Engineer: The target is a cadherin domain-containing protein from Olea europaea subsp. europaea.

Target sequence: MGLIHVCLLNGSQVSLVLIDRSCGYLRFVDTVMKEFSFDPAKVAVTMKYVLNSDLPPITIKSDENVLSYMVLKDMSHDPAKYPIRIEVTTADIEKQPIALSIDVQSNEHGFH

Starting antibody Fv: VH: QVQLQQSGPELVKPGVSVKISCKASGYTFTFYSIYWVKQRPGQGLEWIGWIFPYGGYKKYNEKFKGKATLTADTSSSTASMQLSSLTSEDSAVYFCARGDDKGMDYWGQGTSVTVSS VL: DIVLTQSPASLAVSLGQRATISCRASESLSLLGVNFLNWYQQKPGQPPKLLIYRGSNLGSGIPARFSGSGSRTDFTLTINPVEADDVATYYCQQDLPDPLTFGSGTKLEIK

Folding the sequences together gives this model.
Amino acid sequence: MGLIHVCLLNGSQVSLVLIDRSCGYLRFVDTVMKEFSFDPAKVAVTMKYVLNSDLPPITIKSDENVLSYMVLKDMSHDPAKYPIRIEVTTADIEKQPIALSIDVQSNEHGFH
Amino acid sequence: QVQLQQSGPELVKPGVSVKISCKASGYTFTFYSIYWVKQRPGQGLEWIGWIFPYGGYKKYNEKFKGKATLTADTSSSTASMQLSSLTSEDSAVYFCARGDDKGMDYWGQGTSVTVSS
Amino acid sequence: DIVLTQSPASLAVSLGQRATISCRASESLSLLGVNFLNWYQQKPGQPPKLLIYRGSNLGSGIPARFSGSGSRTDFTLTINPVEADDVATYYCQQDLPDPLTFGSGTKLEIK
């Protein structure tokens, strides 16, 4: 398939990553976490981009949102177009692994 | 205020190279690409390429591969274009412009290149 | 490459009247409900100035008498009312796939 340069903005910091155009949401989040050395047990990220400045930013939070973004990026590979703004919040330290480890209640793996 | 200040006009002989500089100020240089555009006298606009200064990622219009070389220096907030092996077809005004998904919103003043035989 | 055909090549308009400039693309410039067509104004001896981006959004500091409309392959720049300061050449530019391409320009004069 193909790799696309995606520009990530974390405050005043810019980063450029290569992401497969067929990437799903969880892999996209994992790529962002690794790029900034975020610990998913300690933080959560929110990913947003502006498609139309007269409207609120679009939040990437599903496989469908990633697909739409990648369709957009595939038309022009200029990293300055549609950069993703990263917002970082401290994850609730409450032991979420028991409550939200996986799609069913008993999954031990952490999800974003 | 966003400004792009280009280097001055060039009068050169065929076969040489020139380097046009574009110094940016008033914004975060690594957040935007610098686009380069050619305009021959009395003619329209032609895209040469863009460079994203963070990492130096760039793309050329196929027509200008081998003619133009784009570089950027983030420490001085300066983008540059070198034009090689100049001919009379290269006589034009060359613009740099800041660009993203909202088009090219700020332009340099232009650099005239005249290639005289 | 996407070809942009502007019409007319030139026009003369009386002060206070409406000017309409057309840009037709060889392929659709609409994606995800957004039109990737920009308009620029260029006066002699000056760089181009962004007027309209994404089909209809005013650039910074651009007066509301400039407007853009259209979708897919057919786009229009409207200047209403025309003022003396509007004497210039107008270019459409597609901002969807590389290579970026410009229309051939439309020269506006006051009659």

Analyst: The structures are modeled, and every effect on binding is a prediction drawn from them, not a measurement.

Engineer: The first round is VH D101Q, numbering each chain sequentially. In CDR-H3, Asp101 rests against target Lys81 and Tyr82 and hydrogen-bonds to the latter's backbone. Is binding preserved?

Analyst: Preserved and improved, by prediction, so this becomes the running best. VH Gln101 keeps those contacts, while VL Leu32 gains target Ser68 and VL Phe36 loses target Tyr82. A longer, neutral side chain may be easier to bury here, though its contacts alone don't explain the gain.

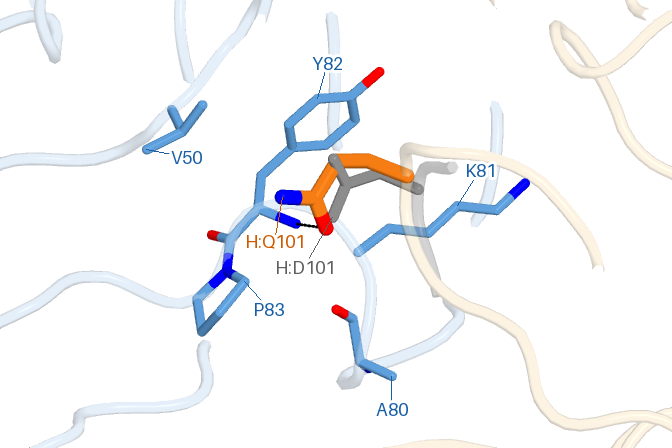
VH D101Q near target Lys81 and Tyr82, with the old side chain gray, the new one orange and target residues blue. Throughout, dashed lines are the polar contacts of just the one model drawn; only those that persist from model to model count as bonds in the text.

Engineer: VH Ser33, in CDR-H1, hydrogen-bonds to target Asp78. What does S33Y do to the strength of the complex?

Analyst: It is predicted to weaken it greatly, and no reliable binding arrangement emerges. Tyrosine still offers a hydroxyl, but its ring probably cannot fit where serine does.

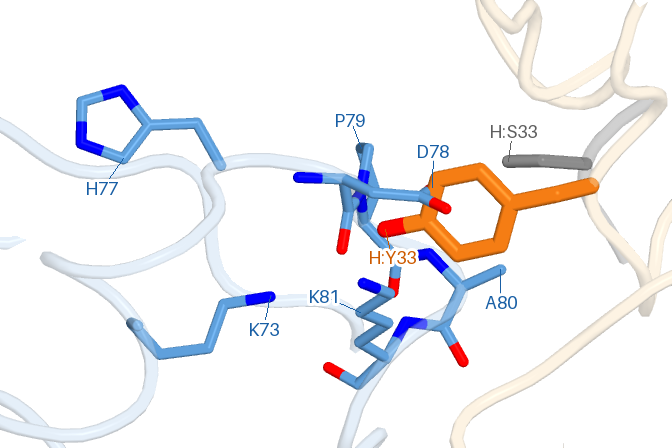
VH S33Y laid onto the earlier design's pose, near target His77, Asp78 and Pro79.

Engineer: VH Asp100, in CDR-H3, lies against target Ala80. Up, down or flat: how does D100Q affect binding?

Analyst: Sharply down, in the prediction. VH Gln100 still meets target Ala80, but VH Tyr35 stops packing against target Asp78, and VH Gln101 against target Lys81. VL Asp95 trades its salt bridge to that lysine for a backbone hydrogen bond. New hydrogen bonds to target Val50 and Asn52 don't compensate. The extra length may displace neighboring residues.

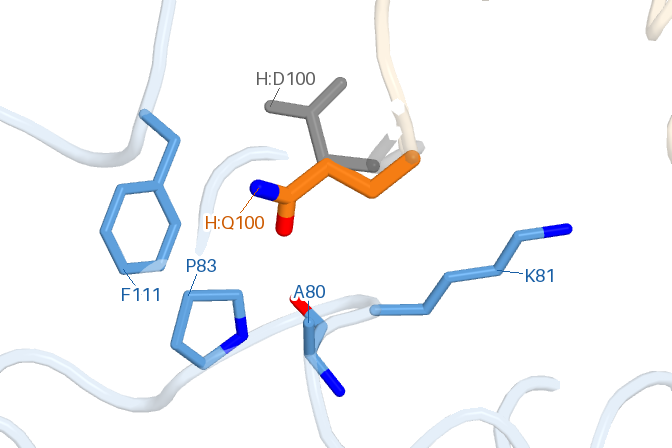
VH D100Q near target Ala80, Lys81 and Pro83.

Engineer: Next is VH F52P/VL D95Y. VH Phe52, in CDR-H2, contacts target Leu16, Pro79 and Ala80, and VL Asp95, in CDR-L3, forms the salt bridge with target Lys81. This pair would impair recognition: true?

Analyst: True, predicted recognition is severely impaired, and the antibody cannot be placed with confidence. Losing the ring over a nonpolar patch, constraining the backbone with proline or replacing the salt bridge with bulk could each contribute. This round cannot separate them.

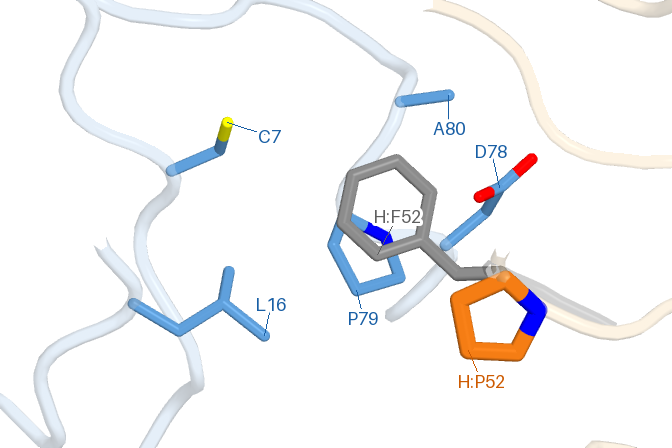
VH F52P laid onto the earlier design's pose, near target Leu16, Pro79 and Ala80.

Engineer: VH Thr30, in CDR-H1, only grazes target Val14. Would you expect T30G to loosen the antibody's hold?

Analyst: Yes, the modeled hold loosens. Glycine makes no lasting contact, VH Phe31 loses target Ser12, and VH Tyr54 loses both its packing and its hydrogen bond with target Val14. Threonine may brace these neighbors in a way flexible glycine cannot.

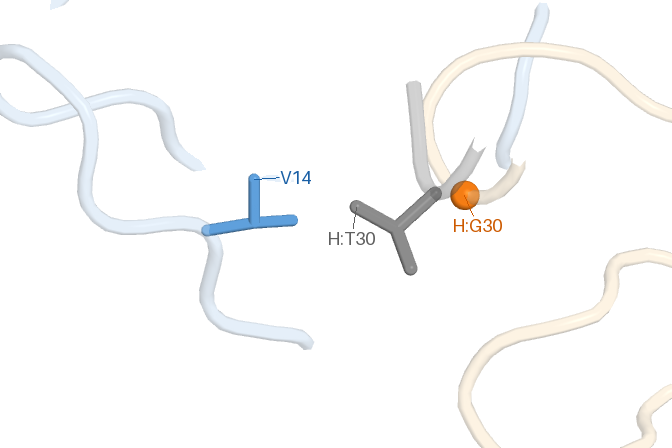
VH T30G near target Val14.

Engineer: Back to VH Phe52, which covers target Leu16, Pro79 and Ala80. What does F52A alone do to binding?

Analyst: It weakens predicted binding drastically, leaving no dependable model of the complex. A methyl group probably cannot fill the space the ring occupies over that nonpolar surface.

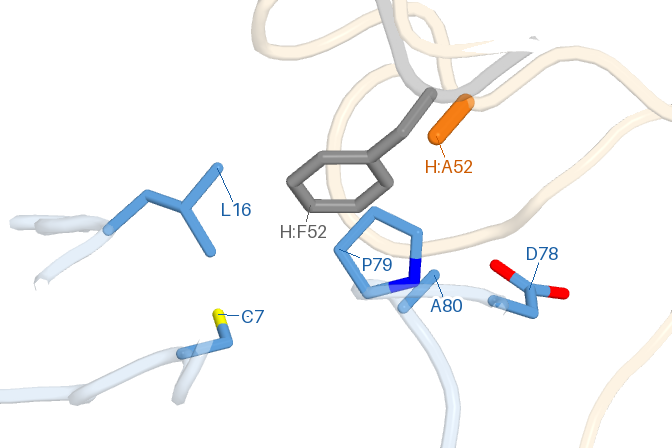
VH F52A near target Cys7, Leu16, Pro79 and Ala80.

Engineer: VL Leu100, in CDR-L3, just brushes target Lys81. Is binding preserved in the L100D variant?

Analyst: Yes, it is predicted to be essentially preserved, and the running best stays as it is. VL Asp100 hardly reaches the lysine either. VL Asp95 exchanges its salt bridge for a backbone hydrogen bond, and VL Arg54 loses its bond to the backbone of target Leu51. Merely placing an acid near a lysine seems to buy nothing.

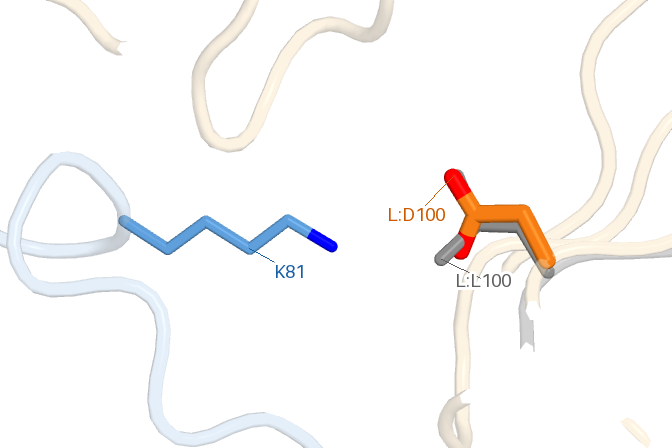
VL L100D near target Lys81.

Engineer: VH F52I puts isoleucine in place of the ring against target Leu16, Pro79 and Ala80. What does that do to the strength of the complex?

Analyst: The computed complex is far weaker, with no trustworthy pose. Isoleucine is hydrophobic but shorter and branched. Taken with the alanine result, this suggests the site needs phenylalanine's reach and flat shape.

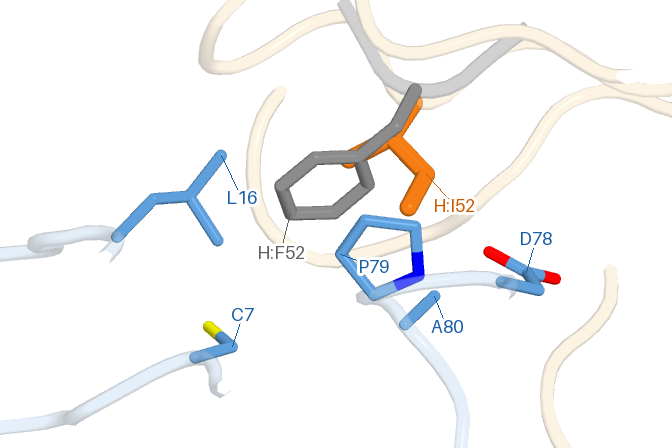
VH F52I laid onto the earlier design's pose, near target Leu16, Pro79 and Ala80.

Engineer: VL Leu96, in CDR-L3, leans on target Met75. Is binding up, down or flat with L96P?

Analyst: Flat, by prediction, so leucine stays. Proline touches target Met75 and Ser76, and VL Phe36 also reaches that methionine. However, VL Leu31 and Leu32 lose target Val71 and Ser68, respectively, and VL Asp98 loses its backbone hydrogen bond to target Met75. The gains and losses plausibly cancel.

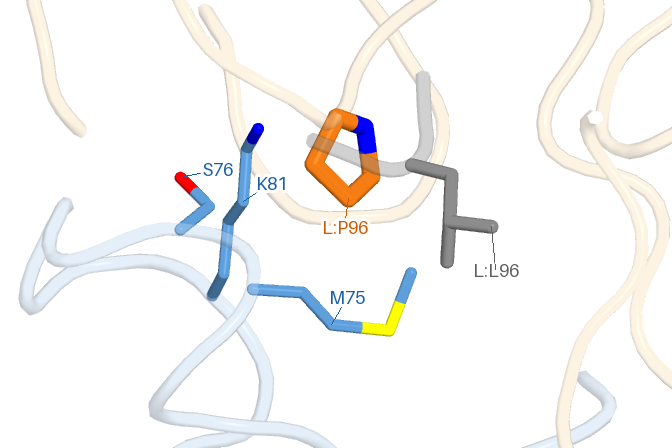
VL L96P near target Met75 and Ser76.

Engineer: VH D100E lengthens the aspartate beside target Ala80 while keeping its charge. Is it true that this would impair recognition?

Analyst: True, recognition is expected to suffer badly. Glutamate has no stable target contact. As with glutamine here, VH Tyr35 loses its packing against target Asp78, and VH Gln101 leaves target Lys81 while bonding to the backbone of target Val50. Since both the neutral and the charged replacement do this, length is the likelier problem.

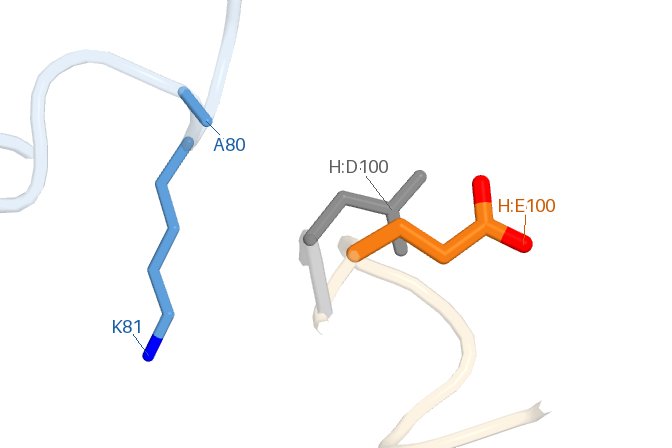
VH D100E near target Ala80 and Lys81.

Engineer: VL Asp98, in CDR-L3, touches and hydrogen-bonds to target Ser76, and its backbone bonds to that of target Met75. Would you expect D98M to loosen the hold?

Analyst: Yes, it loosens in the model. Methionine still touches target Ser76, but both hydrogen bonds disappear. A nonpolar side chain appears to be a poor substitute at this polar spot.

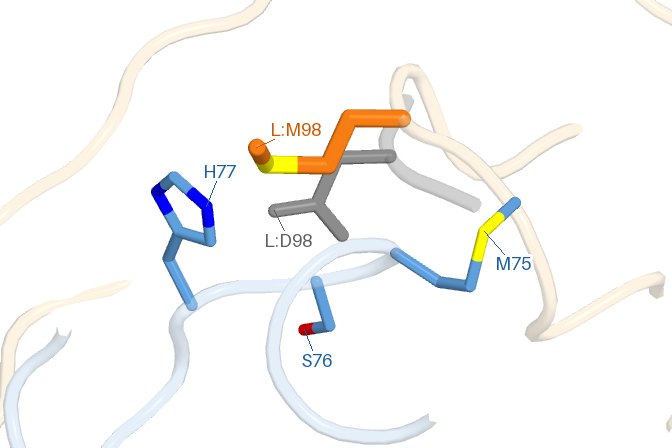
VL D98M near target Met75, Ser76 and His77.

Engineer: VH Tyr35, in CDR-H1, sits against target Asp78 and hydrogen-bonds to it. What does Y35E do to binding?

Analyst: It weakens predicted binding. Both interactions go, and glutamate brings a negative charge close to the target's aspartate. Repulsion probably adds to the cost of losing a hydrogen-bond donor.

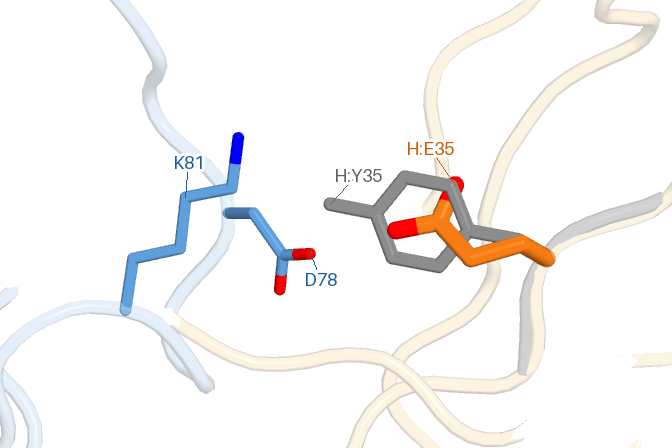
VH Y35E near target Asp78 and Lys81.

Engineer: In the running best, VH Tyr57 of CDR-H2 contacts target His5 and Leu16. Is binding preserved with Y57L?

Analyst: The prediction has it preserved and improved, so this mutation joins VH D101Q in the running best. Leucine keeps target His5 and meets target Pro79 in place of Leu16. Elsewhere, VL Asn57 gains a hydrogen bond to target Asn52. A compact hydrophobic side chain may fit more comfortably beside the proline.

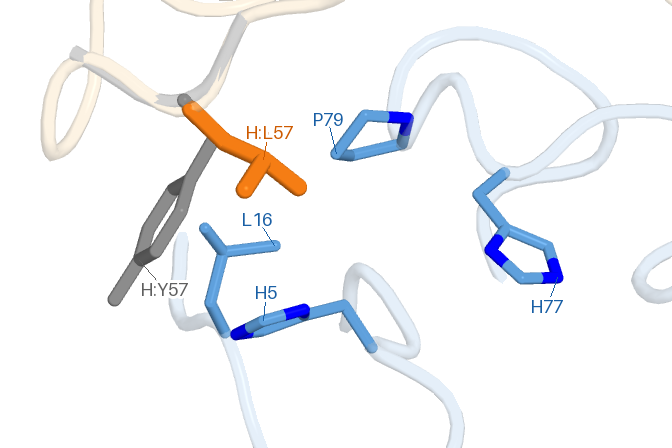
VH Y57L near target His5, Leu16 and Pro79.

Engineer: Now take VH F31I/VL V34Q. VH Phe31, in CDR-H1, contacts target Leu9, Ser12 and Val14, and VL Val34, in CDR-L1, contacts target Leu51. What does the pair do to the strength of the complex?

Analyst: It strengthens the modeled complex, and both mutations enter the running best. VH Ile31 keeps target Leu9 and Val14 but drops Ser12. VL Gln34 keeps target Leu51 and adds packing and a hydrogen bond with target Asn52, while VL Tyr53 loses its bond to target Ser53. Isoleucine may suit the nonpolar strands and glutamine the polar loop, but neither can be credited alone.

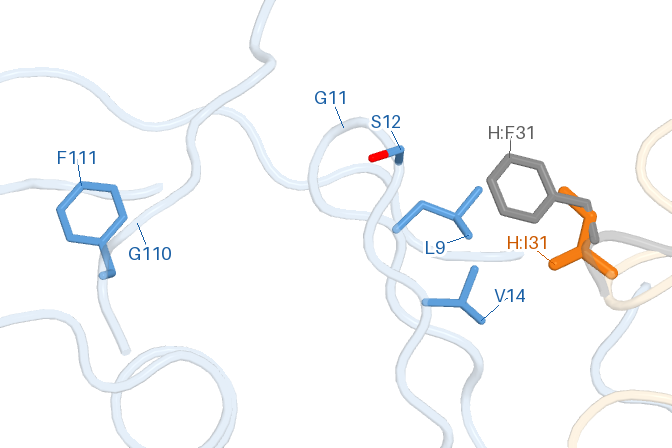
VH F31I near target Leu9, Ser12 and Val14.

Engineer: In CDR-L3, VL Asp95 forms its salt bridge with target Lys81, while VL Leu100 now has no consistent target contact. Up, down or flat for VL D95Q/L100Q?

Analyst: Down, by prediction, so neither is kept. VL Gln95 meets the lysine through packing and a backbone hydrogen bond, and VL Gln100 only skims it. VH Asp100 loses target Ala80, and the hydrogen bonds from VH Gln101 to target Tyr82 and VL Asn57 to target Asn52 go, though VL Asp98 regains target Ser76. VL L100D also loses the salt bridge, at no clear cost, so these wider losses may matter more.

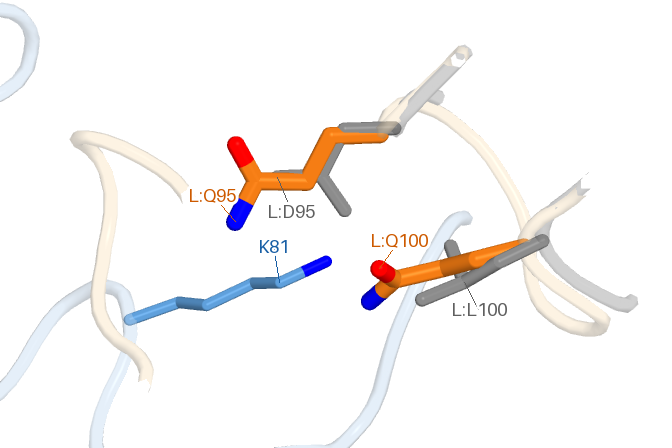
VL D95Q/L100Q near target Lys81.

Engineer: Which design is best overall?

Analyst: The one carrying VH F31I/Y57L/D101Q and VL V34Q. It is predicted to bind far better than the start, with a confidently modeled interface.

Final sequence: VH: QVQLQQSGPELVKPGVSVKISCKASGYTFTIYSIYWVKQRPGQGLEWIGWIFPYGGLKKYNEKFKGKATLTADTSSSTASMQLSSLTSEDSAVYFCARGDQKGMDYWGQGTSVTVSS VL: DIVLTQSPASLAVSLGQRATISCRASESLSLLGQNFLNWYQQKPGQPPKLLIYRGSNLGSGIPARFSGSGSRTDFTLTINPVEADDVATYYCQQDLPDPLTFGSGTKLEIK

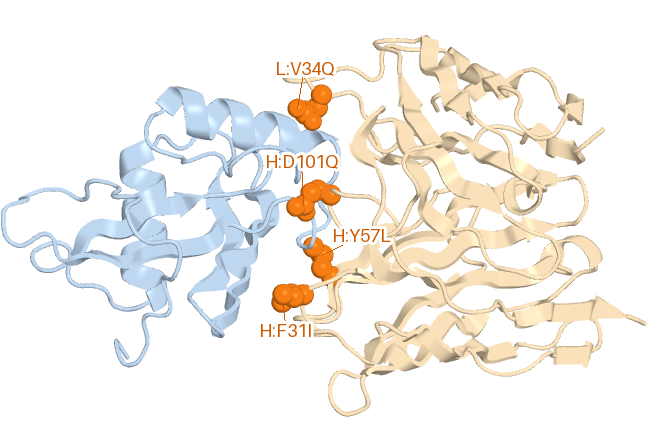
The whole final complex, with the target pale blue, the binder pale orange and side chains that differ from the start as orange spheres.

Engineer: What does this target want from a binder?

Analyst: The predictions favor a close fit around the target loop from His77 to Tyr82. Target Asp78 takes hydrogen bonds from small VH Ser33 and from VH Tyr35. The rings of VH Trp50 and Phe52 cover target Pro79, short VH Asp100 fits beside target Ala80, and neutral VH Gln101 lies along target Lys81 and Tyr82, with VL Asp95 pairing with the lysine.

On the target's strands, they favor aliphatic side chains at VH 31 and 57, alongside VH Tyr54. VL leucines 31, 32 and 96 cover the target's helix, and an amide at VL 34 reaches target Asn52, though the evidence for VH Ile31 and VL Gln34 is joint.

They argue against bulk at VH 33, an acid at VH 35, losing the ring at VH 52, extra length at VH 100, glycine at VH 30 and methionine at VL 98. Proline at VL 96 or aspartate at VL 100 is tolerated without predicted benefit.